Researcher: The target is the Fe-S cluster assembly protein HesB from Paenibacillaceae.

Target sequence: MTFHVTDEAIRNFQHEWGLKEGQYVRIYAKYSGGGSDAFSVGLNVSVEPIDPAIVKTIGGYRFFVEKSDEWIIRDARLSIDSGQEGIFFKL

Starting nanobody, numbered sequentially along its chain: QLQLVESGGGLVQAGGSMRLSCAASGFSDIEFMGWHRQAPGKQRELVAKIVGGKALYDDSVKGRFTISRDNTKNTVYLQMNSLKVEDTAVYYCAALVDLRNMLRFYWGQGTQVTVSS

Computed backbone of the complex, before any changes:
């Protein structure tokens, strides 16, 4: 069970999102109402862990996945990266 | 057309109050909204944001500024009380938008707030 956060994403979190060192970042699944397998990865910066499957400190930020969302990263490598248009996700 | 439109800026005397508004139109999936400011010769800095109903403030404005959001109108407000000369800046509305595979900030054009002594 793993995920990766690039240096570019860390710089974006610092400069555009204004995240401070030690801040928690929840990685979660956001479901569309219409797609059969459709989900997207979301980030929530206003919550702390309740029952996490994993907590990783990357670039000074505490990224975590709740047990209810563990399946997102069970058999795949999630990448959180930054491009010119914002933070994007690869599975 | 995706737009963030600020209103409410202007000139105010130190110790006074001012309320800023920002209306978001054309967006379907706003994750959170907030306010940043840029004083002359400084980098743009976070003032306040509201995420999942929780308000977060920079220490420099805590206790003086209040952010609120009307999710039914995609509108965010910044009530600024006990204003100081150092609060003089261009205030920018910001929205973090979920574009399914990307989270992207959108910015308003900015509104000038000038606090005179």
């Amino acid at each position: 069970m793993t995920f990766h956060v690039t240096d570019e994403a860390i710089r974006n979190f610092q400069h555009e999102w204004g995240l401070k060192e030690g801040q928690y970042v929840r990685i979660y699944a956001k479901y569309s109402g219409g797609g059969s397998d459709a989900f997207s990865v979301g980030l929530n910066v206003s919550v702390e862990p309740i029952d996490p499957a994993i907590v990783k400190t990357i670039g000074g930020y505490r990224f975590f996945v709740e047990k209810s969302d563990e399946w997102i990263i069970r058999d795949a490598r999630l990448s959180i990266d930054s491009g010119q248009e914002g933070i994007f996700f690869k599975l | 057309q995706l737009q963030l439109v600020e209103s409410g800026g202007g000139l105010v005397q130190a110790g006074g109050s001012m309320r800023l508004s920002c209306a978001a139109s054309g967006f379907s999936d706003i994750e959170f909204m907030g306010w940043h400011r840029q004083a002359p010769g400084k980098q743009r800095e976070l003032v306040a944001k509201i995420v999942g109903g929780k308000a977060l403030y920079d220490d420099s404005v805590k206790g003086r500024f209040t952010i609120s959001r009307d999710n039914t109108k995609n509108t965010v407000y910044l009530q600024m009380n006990s204003l100081k000369v150092e609060d003089t800046a261009v205030y920018y509305c910001a929205a973090l938008v979920d574009l399914r595979n990307m989270l992207r900030f959108y910015w308003g054009q900015g509104t000038q707030v000038t606090v005179s002594s």

All structures and binding outcomes here come from computation rather than measurement.

The first round changes the binder's CDR3 with L103Y. What happens?

Modeller: The modelled interface improves. Leu103 rests against target Trp17, Leu43 and Phe89 and pairs its backbone with target Ile87. Tyrosine keeps all this, reaches target Gly42 and hydrogen-bonds to the backbone of target Leu43. These gains seem to outweigh the loss of binder Glu31's salt bridge to target Lys30 and binder Asn101's backbone bond to target Phe89. This variant becomes the template, the best design so far, on which the next change is made and judged.

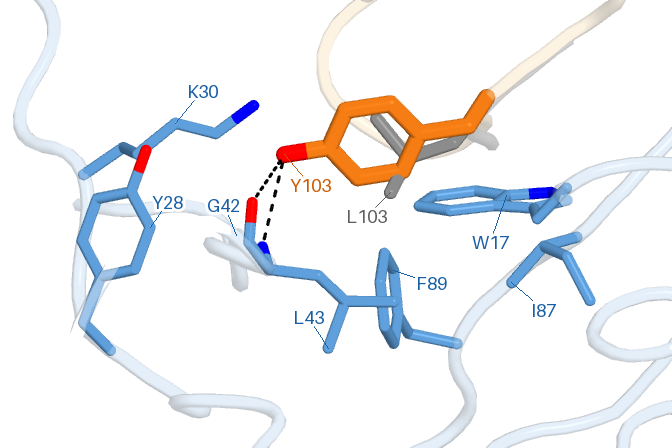
L103Y, with the old side chain gray, the new one orange and target residues blue, including Trp17, Gly42, Leu43 and Phe89. Only one of the repeated predictions is pictured each time, with dashes for its possible hydrogen bonds; the text counts only contacts that most of the models share.

Researcher: What about G52D, in CDR2?

Modeller: Predicted affinity is higher. Gly52 has no lasting contact with the target, whereas aspartate offers a carboxylate that can accept a hydrogen bond, and it bonds to Ser46 in a target loop. The backbone of binder Arg100 also gains a bond to target Ser40. Asp52 joins the template.

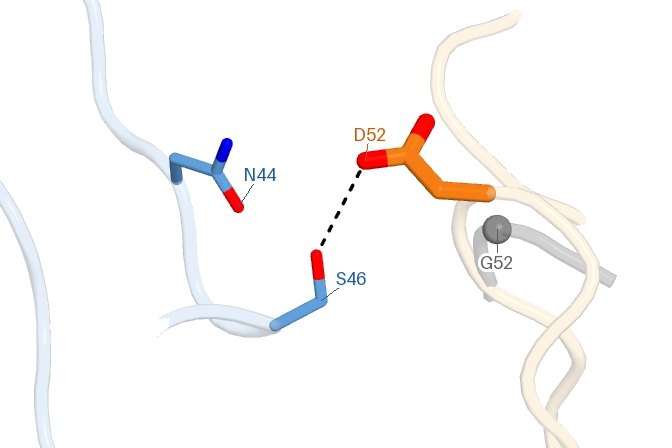
G52D beside target Asn44 and Ser46.

Researcher: And D52E together with R104K in CDR3?

Modeller: Predicted affinity is about the same, so the template stays. Both changes preserve charge: Glu52 still bonds to target Ser46, and Lys104, like the arginine, lies against target Glu85 in a salt bridge. Binder Val51 loses touch with target Ser46, and binder Arg100 with target Ser40, at no evident net cost.

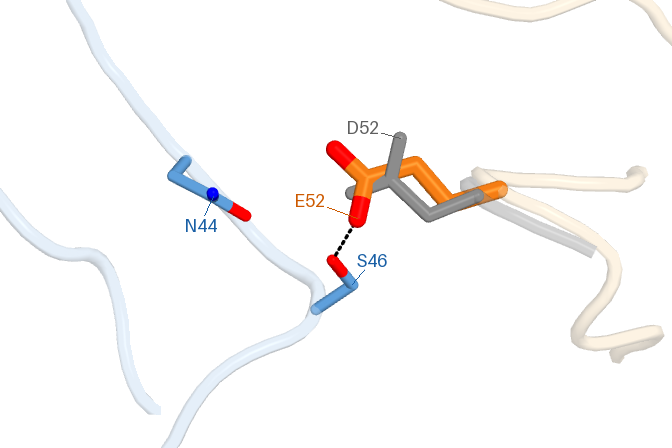
D52E beside target Asn44 and Ser46.

Researcher: How do Y103R and F105D, both in CDR3, fare?

Modeller: The modelled interface deteriorates sharply, and the binder sits differently. In the template, Tyr103 occupies a largely hydrophobic patch and Phe105 covers Glu16 and Trp17 on a target helix. Now Arg103 pairs its backbone with target Leu43 and Val45 and leans on target Asn44, while Asp105 moves to target Ser46. Charged groups probably substitute poorly for the rings around target Trp17, though the two effects can't be separated. Neither change is kept.

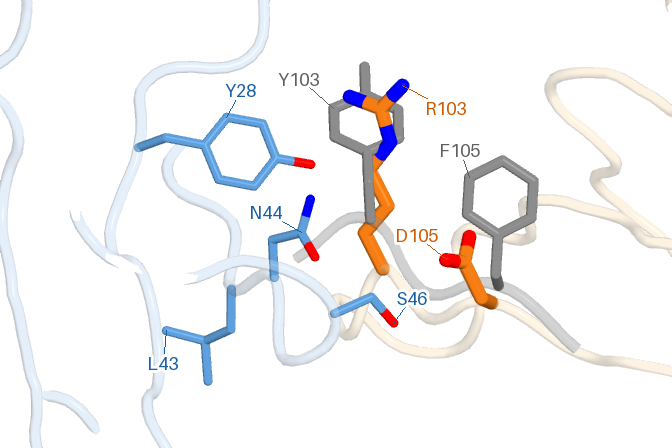
Y103R and F105D, with the old binder laid onto the new pose, near target Tyr28, Leu43, Asn44 and Ser46.

Researcher: What comes of D58S in CDR2 with Y103S?

Modeller: The pair is computed to be highly unfavorable and is dropped. No reliable binding arrangement emerges, so there are no new contacts to read. Binder Asp58 only grazes target Lys20 in the template, which makes Tyr103 the likelier loss: serine is too short to cover the same surface.

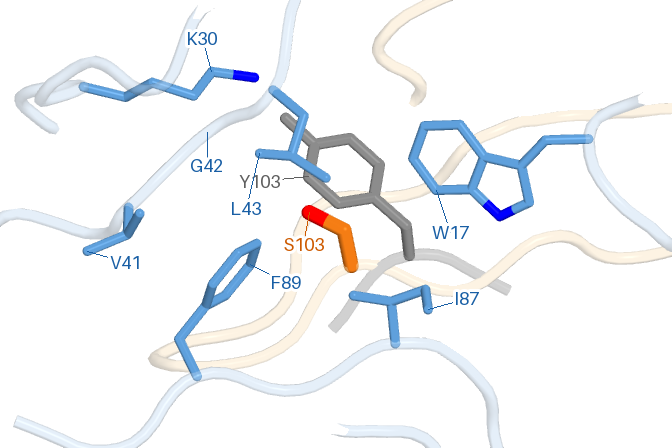
Y103S among target Trp17, Gly42, Leu43, Ile87 and Phe89.

Researcher: And D58T with Y103K?

Modeller: Predicted affinity is far lower, and again the binder can't be placed with confidence. Lysine is long, but it replaces a broad ring with a flexible, charged chain beside target Trp17 and Phe89. That may be the trouble, although D58T could contribute. The template stands.

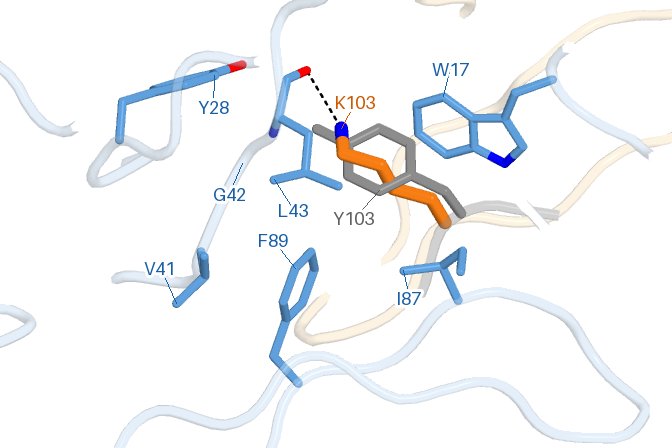
Y103K among target Trp17, Tyr28, Leu43 and Phe89.

Researcher: What does L96H do in CDR3?

Modeller: The modelled interaction gets much weaker, with no dependable pose. Leu96 lies against target Trp17, and the more polar, flat histidine probably fits that indole ring less well. Since this is the only change, the loss traces to binder position 96, where leucine stays.

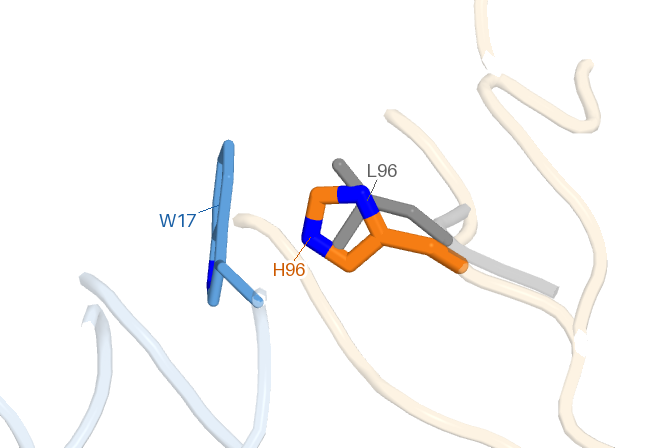
L96H next to target Trp17.

Researcher: How about R100D, in the same loop?

Modeller: It is computed to be strongly unfavorable. Arg100 hydrogen-bonds to target Ser32 and, through its backbone, to target Ser40. Aspartate keeps only the backbone bond, and binder Val51 comes away from target Ser46. Both the missing bond and the reversed charge may matter, so the template keeps arginine.

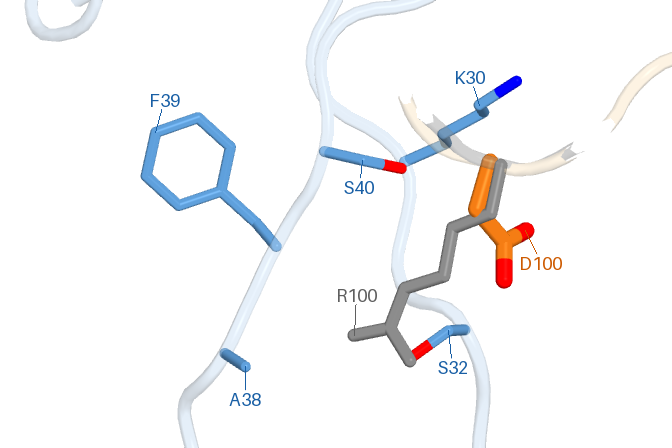
R100D near target Lys30, Ser32 and Ser40.

Researcher: What is the result of Y103F?

Modeller: Predicted affinity is much lower. Phenylalanine touches the same target residues, Trp17, Gly42, Leu43 and Phe89, and keeps the backbone pairing with target Ile87. Without the hydroxyl, however, it can't bond to the backbone of target Leu43, and the return of binder Glu31's salt bridge to target Lys30 doesn't compensate. This suggests that the polar tip matters along with the ring. Tyr103 remains.

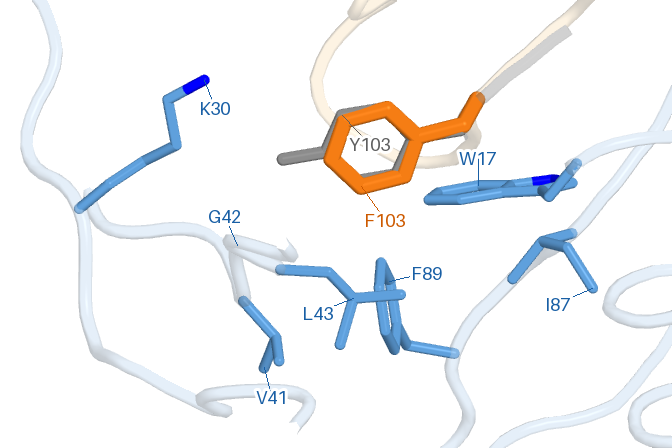
Y103F among target Trp17, Gly42, Leu43 and Phe89.

Researcher: What about K49R in CDR2 with M102R in CDR3?

Modeller: The modelled interaction gets stronger, and both enter the template. Lys49 bonds to the backbone of target Trp17; arginine's broader guanidinium keeps that bond and also reaches target Gln23 and the backbone of target Gly18. Met102 lies along target Glu85, Gly86 and Phe88. Arg102 gives up the glycine contact but adds a salt bridge to that glutamate. Either change, or both, could account for the gain.

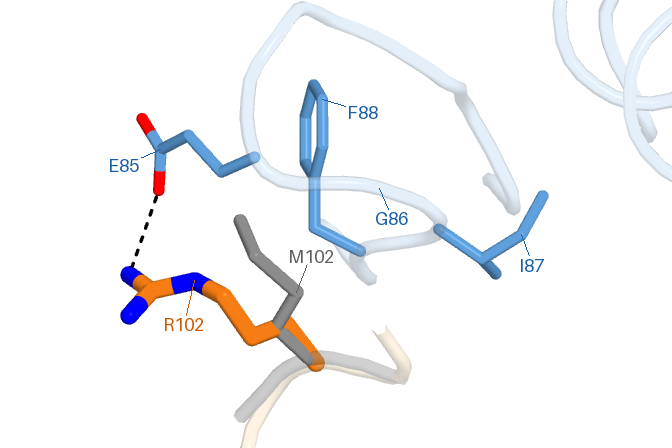
M102R beside target Glu85, Gly86, Ile87 and Phe88.

Researcher: How does Y103F fare on this template?

Modeller: The modelled interface deteriorates, though less severely than before. The ring contacts again survive while the bond to target Leu43 disappears. Binder Glu31 and Asp98 gain contacts with target Lys30, and binder Asn101 with target Phe89. Meanwhile, binder Arg100 loses its backbone bonds to target Lys30 and Ser40, and binder Trp107 leaves target Glu16. Tyrosine is favored in both settings and stays.

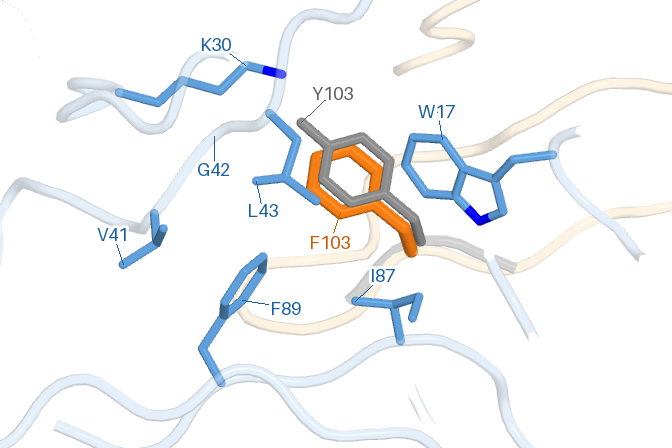
Y103F with target Trp17, Lys30, Leu43, Ile87 and Phe89.

Researcher: And R49K with Y103P?

Modeller: Predicted affinity is far lower, with no trustworthy placement, and neither is adopted. Proline lacks both the aromatic ring and a backbone NH, so it could disrupt the pairing with target Ile87. Going back to Lys49 may also forfeit the bonds to target Gly18 and Gln23.

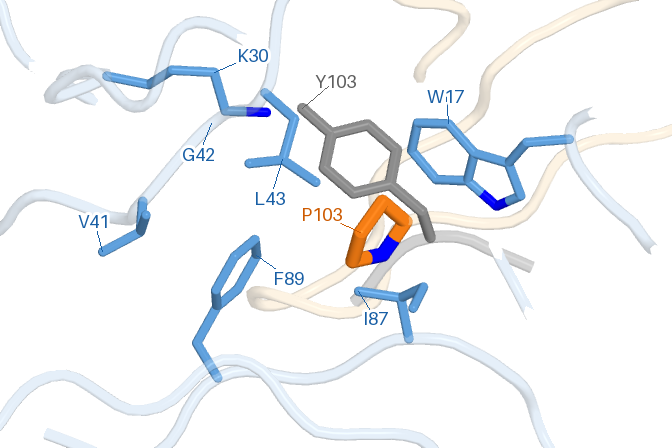
Y103P among target Trp17, Leu43, Ile87 and Phe89.

Researcher: What follows from R100L with Y103R?

Modeller: The combination is computed to be very unfavorable, and the pose is unresolved. In the template, Arg100's backbone holds target Lys30 and Ser40 while Tyr103 covers the hydrophobic patch. Arg103 also features in an earlier large drop, which casts suspicion on it, but it is never tested alone. The template is unchanged.

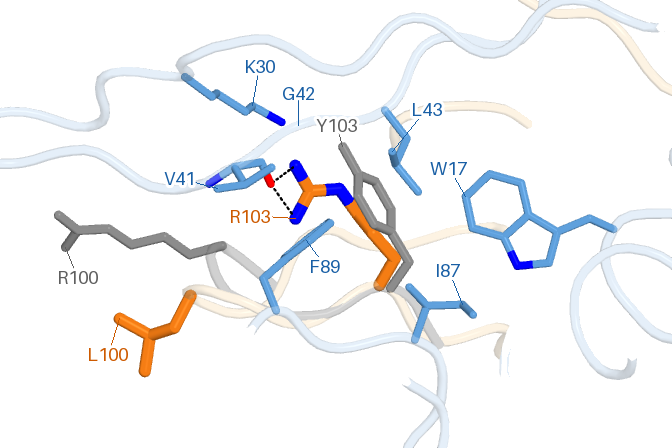
Y103R and R100L near target Trp17, Lys30, Leu43 and Phe89.

Researcher: What does F105I do?

Modeller: The modelled interaction is about as strong as before. Phe105 touches target Glu16 and Trp17, while isoleucine reaches only the glutamate, and binder His36 loses its bond to that residue's backbone. An aromatic ring seems dispensable here, but with no gain the template keeps Phe105.

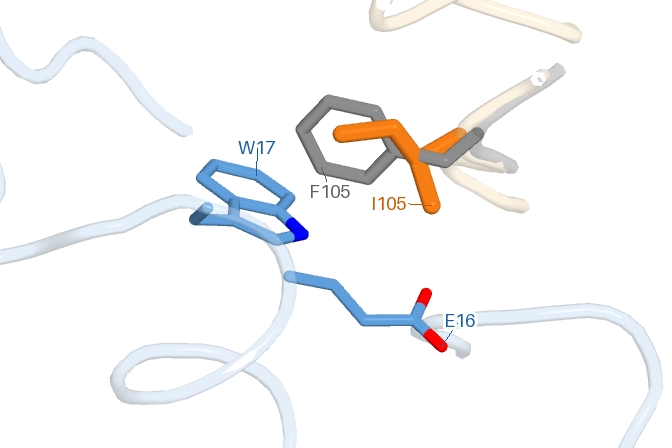
F105I beside target Glu16 and Trp17.

Researcher: And R100K?

Modeller: Predicted affinity is essentially level, so Arg100 stays. Lysine keeps the backbone bond to target Ser40 and loses the one to target Lys30. Aspartate also keeps that Ser40 bond yet fares far worse, so positive charge or a long side chain may be what counts, although the templates differ.

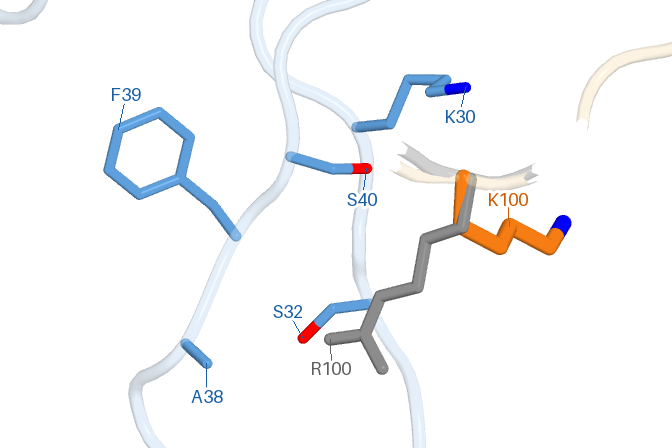
R100K near target Lys30, Ser32 and Ser40.

Researcher: How does F105Y turn out?

Modeller: The modelled interaction gets weaker, and the change is set aside. Tyrosine keeps phenylalanine's contacts with target Glu16 and Trp17 and adds a hydrogen bond to the glutamate's backbone, so the contacts don't explain the decline. Extra bulk, or the cost of stripping water from the hydroxyl, is a possible cause.

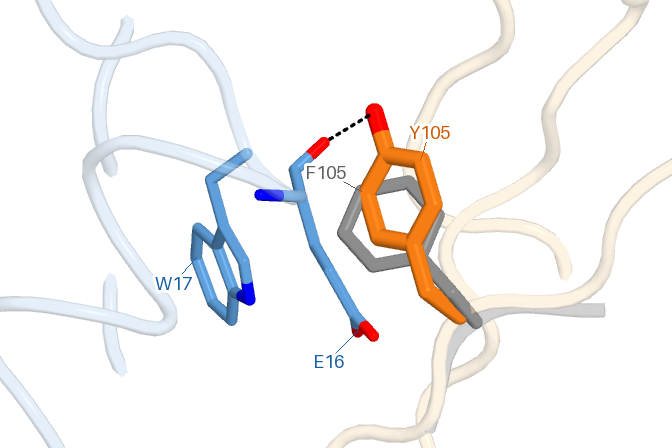
F105Y beside target Glu16 and Trp17.

Researcher: What about Y57W, in CDR2?

Modeller: It is computed to be roughly neutral. The backbone of Tyr57 bonds to target Lys20, whereas tryptophan merely brushes that residue, and binder Asp52 settles against target Ser46. The position looks peripheral, and the template keeps tyrosine.

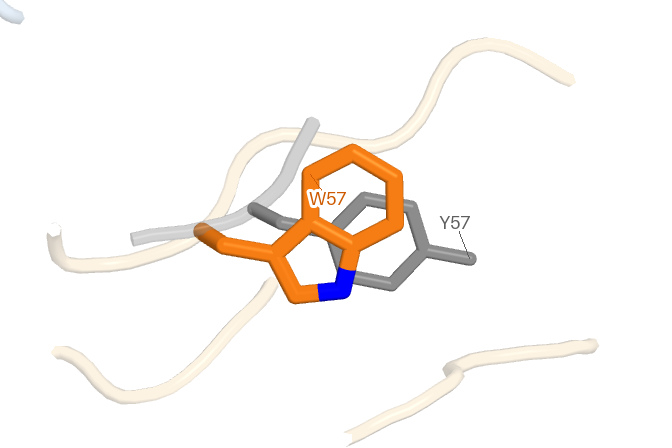
Y57W, with no target residue close enough to be drawn.

Researcher: And R102I with Y103K?

Modeller: Predicted affinity is lower, so neither is retained. Ile102 touches target Glu85 and Gly86 but loses the salt bridge and the contact with target Phe88. Lys103 does hold tyrosine's place here, presumably through its aliphatic stem, yet lacks the bond to target Leu43. Binder His36 and Arg100 also lose their hydrogen bonds to the target. The decline can't be assigned to either change alone.

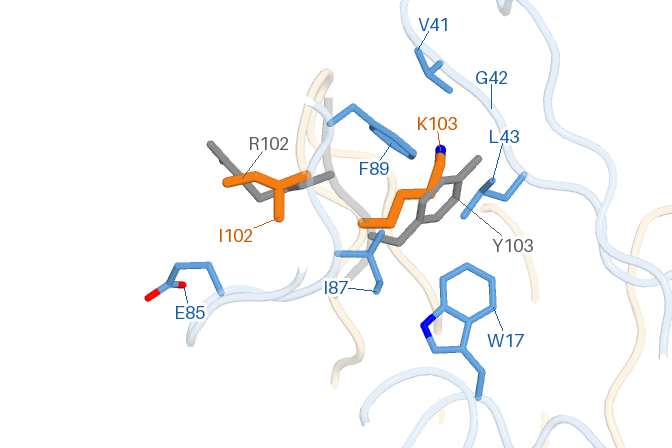
Y103K and R102I near target Trp17, Leu43, Glu85 and Phe89.

Researcher: What happens with F105V?

Modeller: The modelled interface improves, and Val105 goes into the template. Valine touches both target Glu16 and Trp17, as phenylalanine does. In the binder's framework, Arg44 gains a salt bridge and Trp107 a hydrogen bond to target Glu16, while His36 loses its bond to that residue's backbone. Binder Phe32 also meets target Val45. Perhaps the compact side chain lets its neighbors approach while preserving the contact with target Trp17 that isoleucine loses.

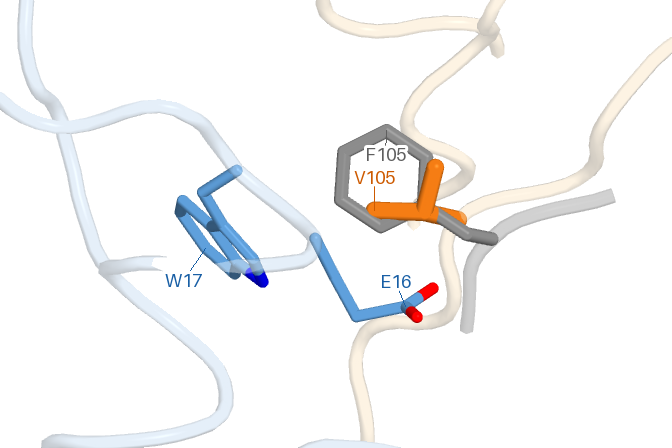
F105V beside target Glu16 and Trp17.

Researcher: Which design ranks highest overall?

Modeller: The one carrying K49R, G52D, M102R, L103Y and F105V. Its predicted affinity is far higher than the starting design's, and its interface is modelled with confidence.

Final sequence: QLQLVESGGGLVQAGGSMRLSCAASGFSDIEFMGWHRQAPGKQRELVARIVDGKALYDDSVKGRFTISRDNTKNTVYLQMNSLKVEDTAVYYCAALVDLRNRYRVYWGQGTQVTVSS

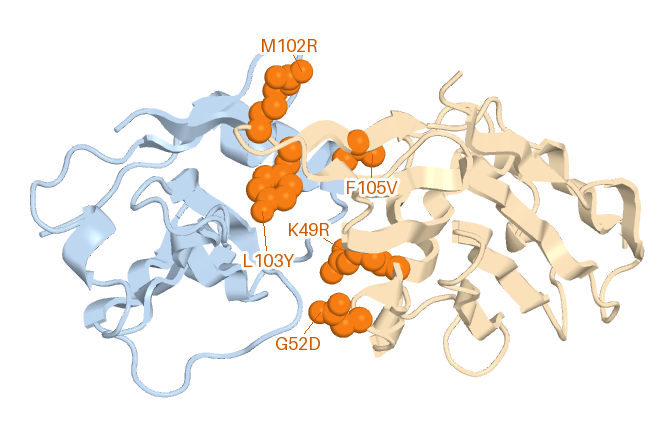
The whole final complex, with the target pale blue, the binder pale orange and the side chains that differ from the start as orange spheres.

Researcher: What does this target want from a binder?

Modeller: The predictions favor nonpolar cover for target Trp17, supplied by binder Phe32, Leu96, Tyr103 and Val105. The clearest preference is for tyrosine at 103, whose ring covers the hydrophobic patch, whose hydroxyl reaches the backbone of target Leu43, and whose own backbone pairs with target Ile87. Binder position 96 favors leucine over histidine, and 105 does best with a small, branched hydrophobe.

Around that center, they favor polar partners: an acidic residue at binder 52 for target Ser46, and arginine or lysine at binder 100. Arginines at binder 49 and 102 are supported only as a pair. The first bonds to target Trp17, Gly18 and Gln23; the second lies against target Glu85 and Phe88, though its salt bridge is absent from the final model.

They argue against removing the hydroxyl at binder 103, and against histidine at 96, aspartate at 100 or tyrosine at 105. Variants with serine, proline or a positive charge at 103 also rank lower, though each carries a second change.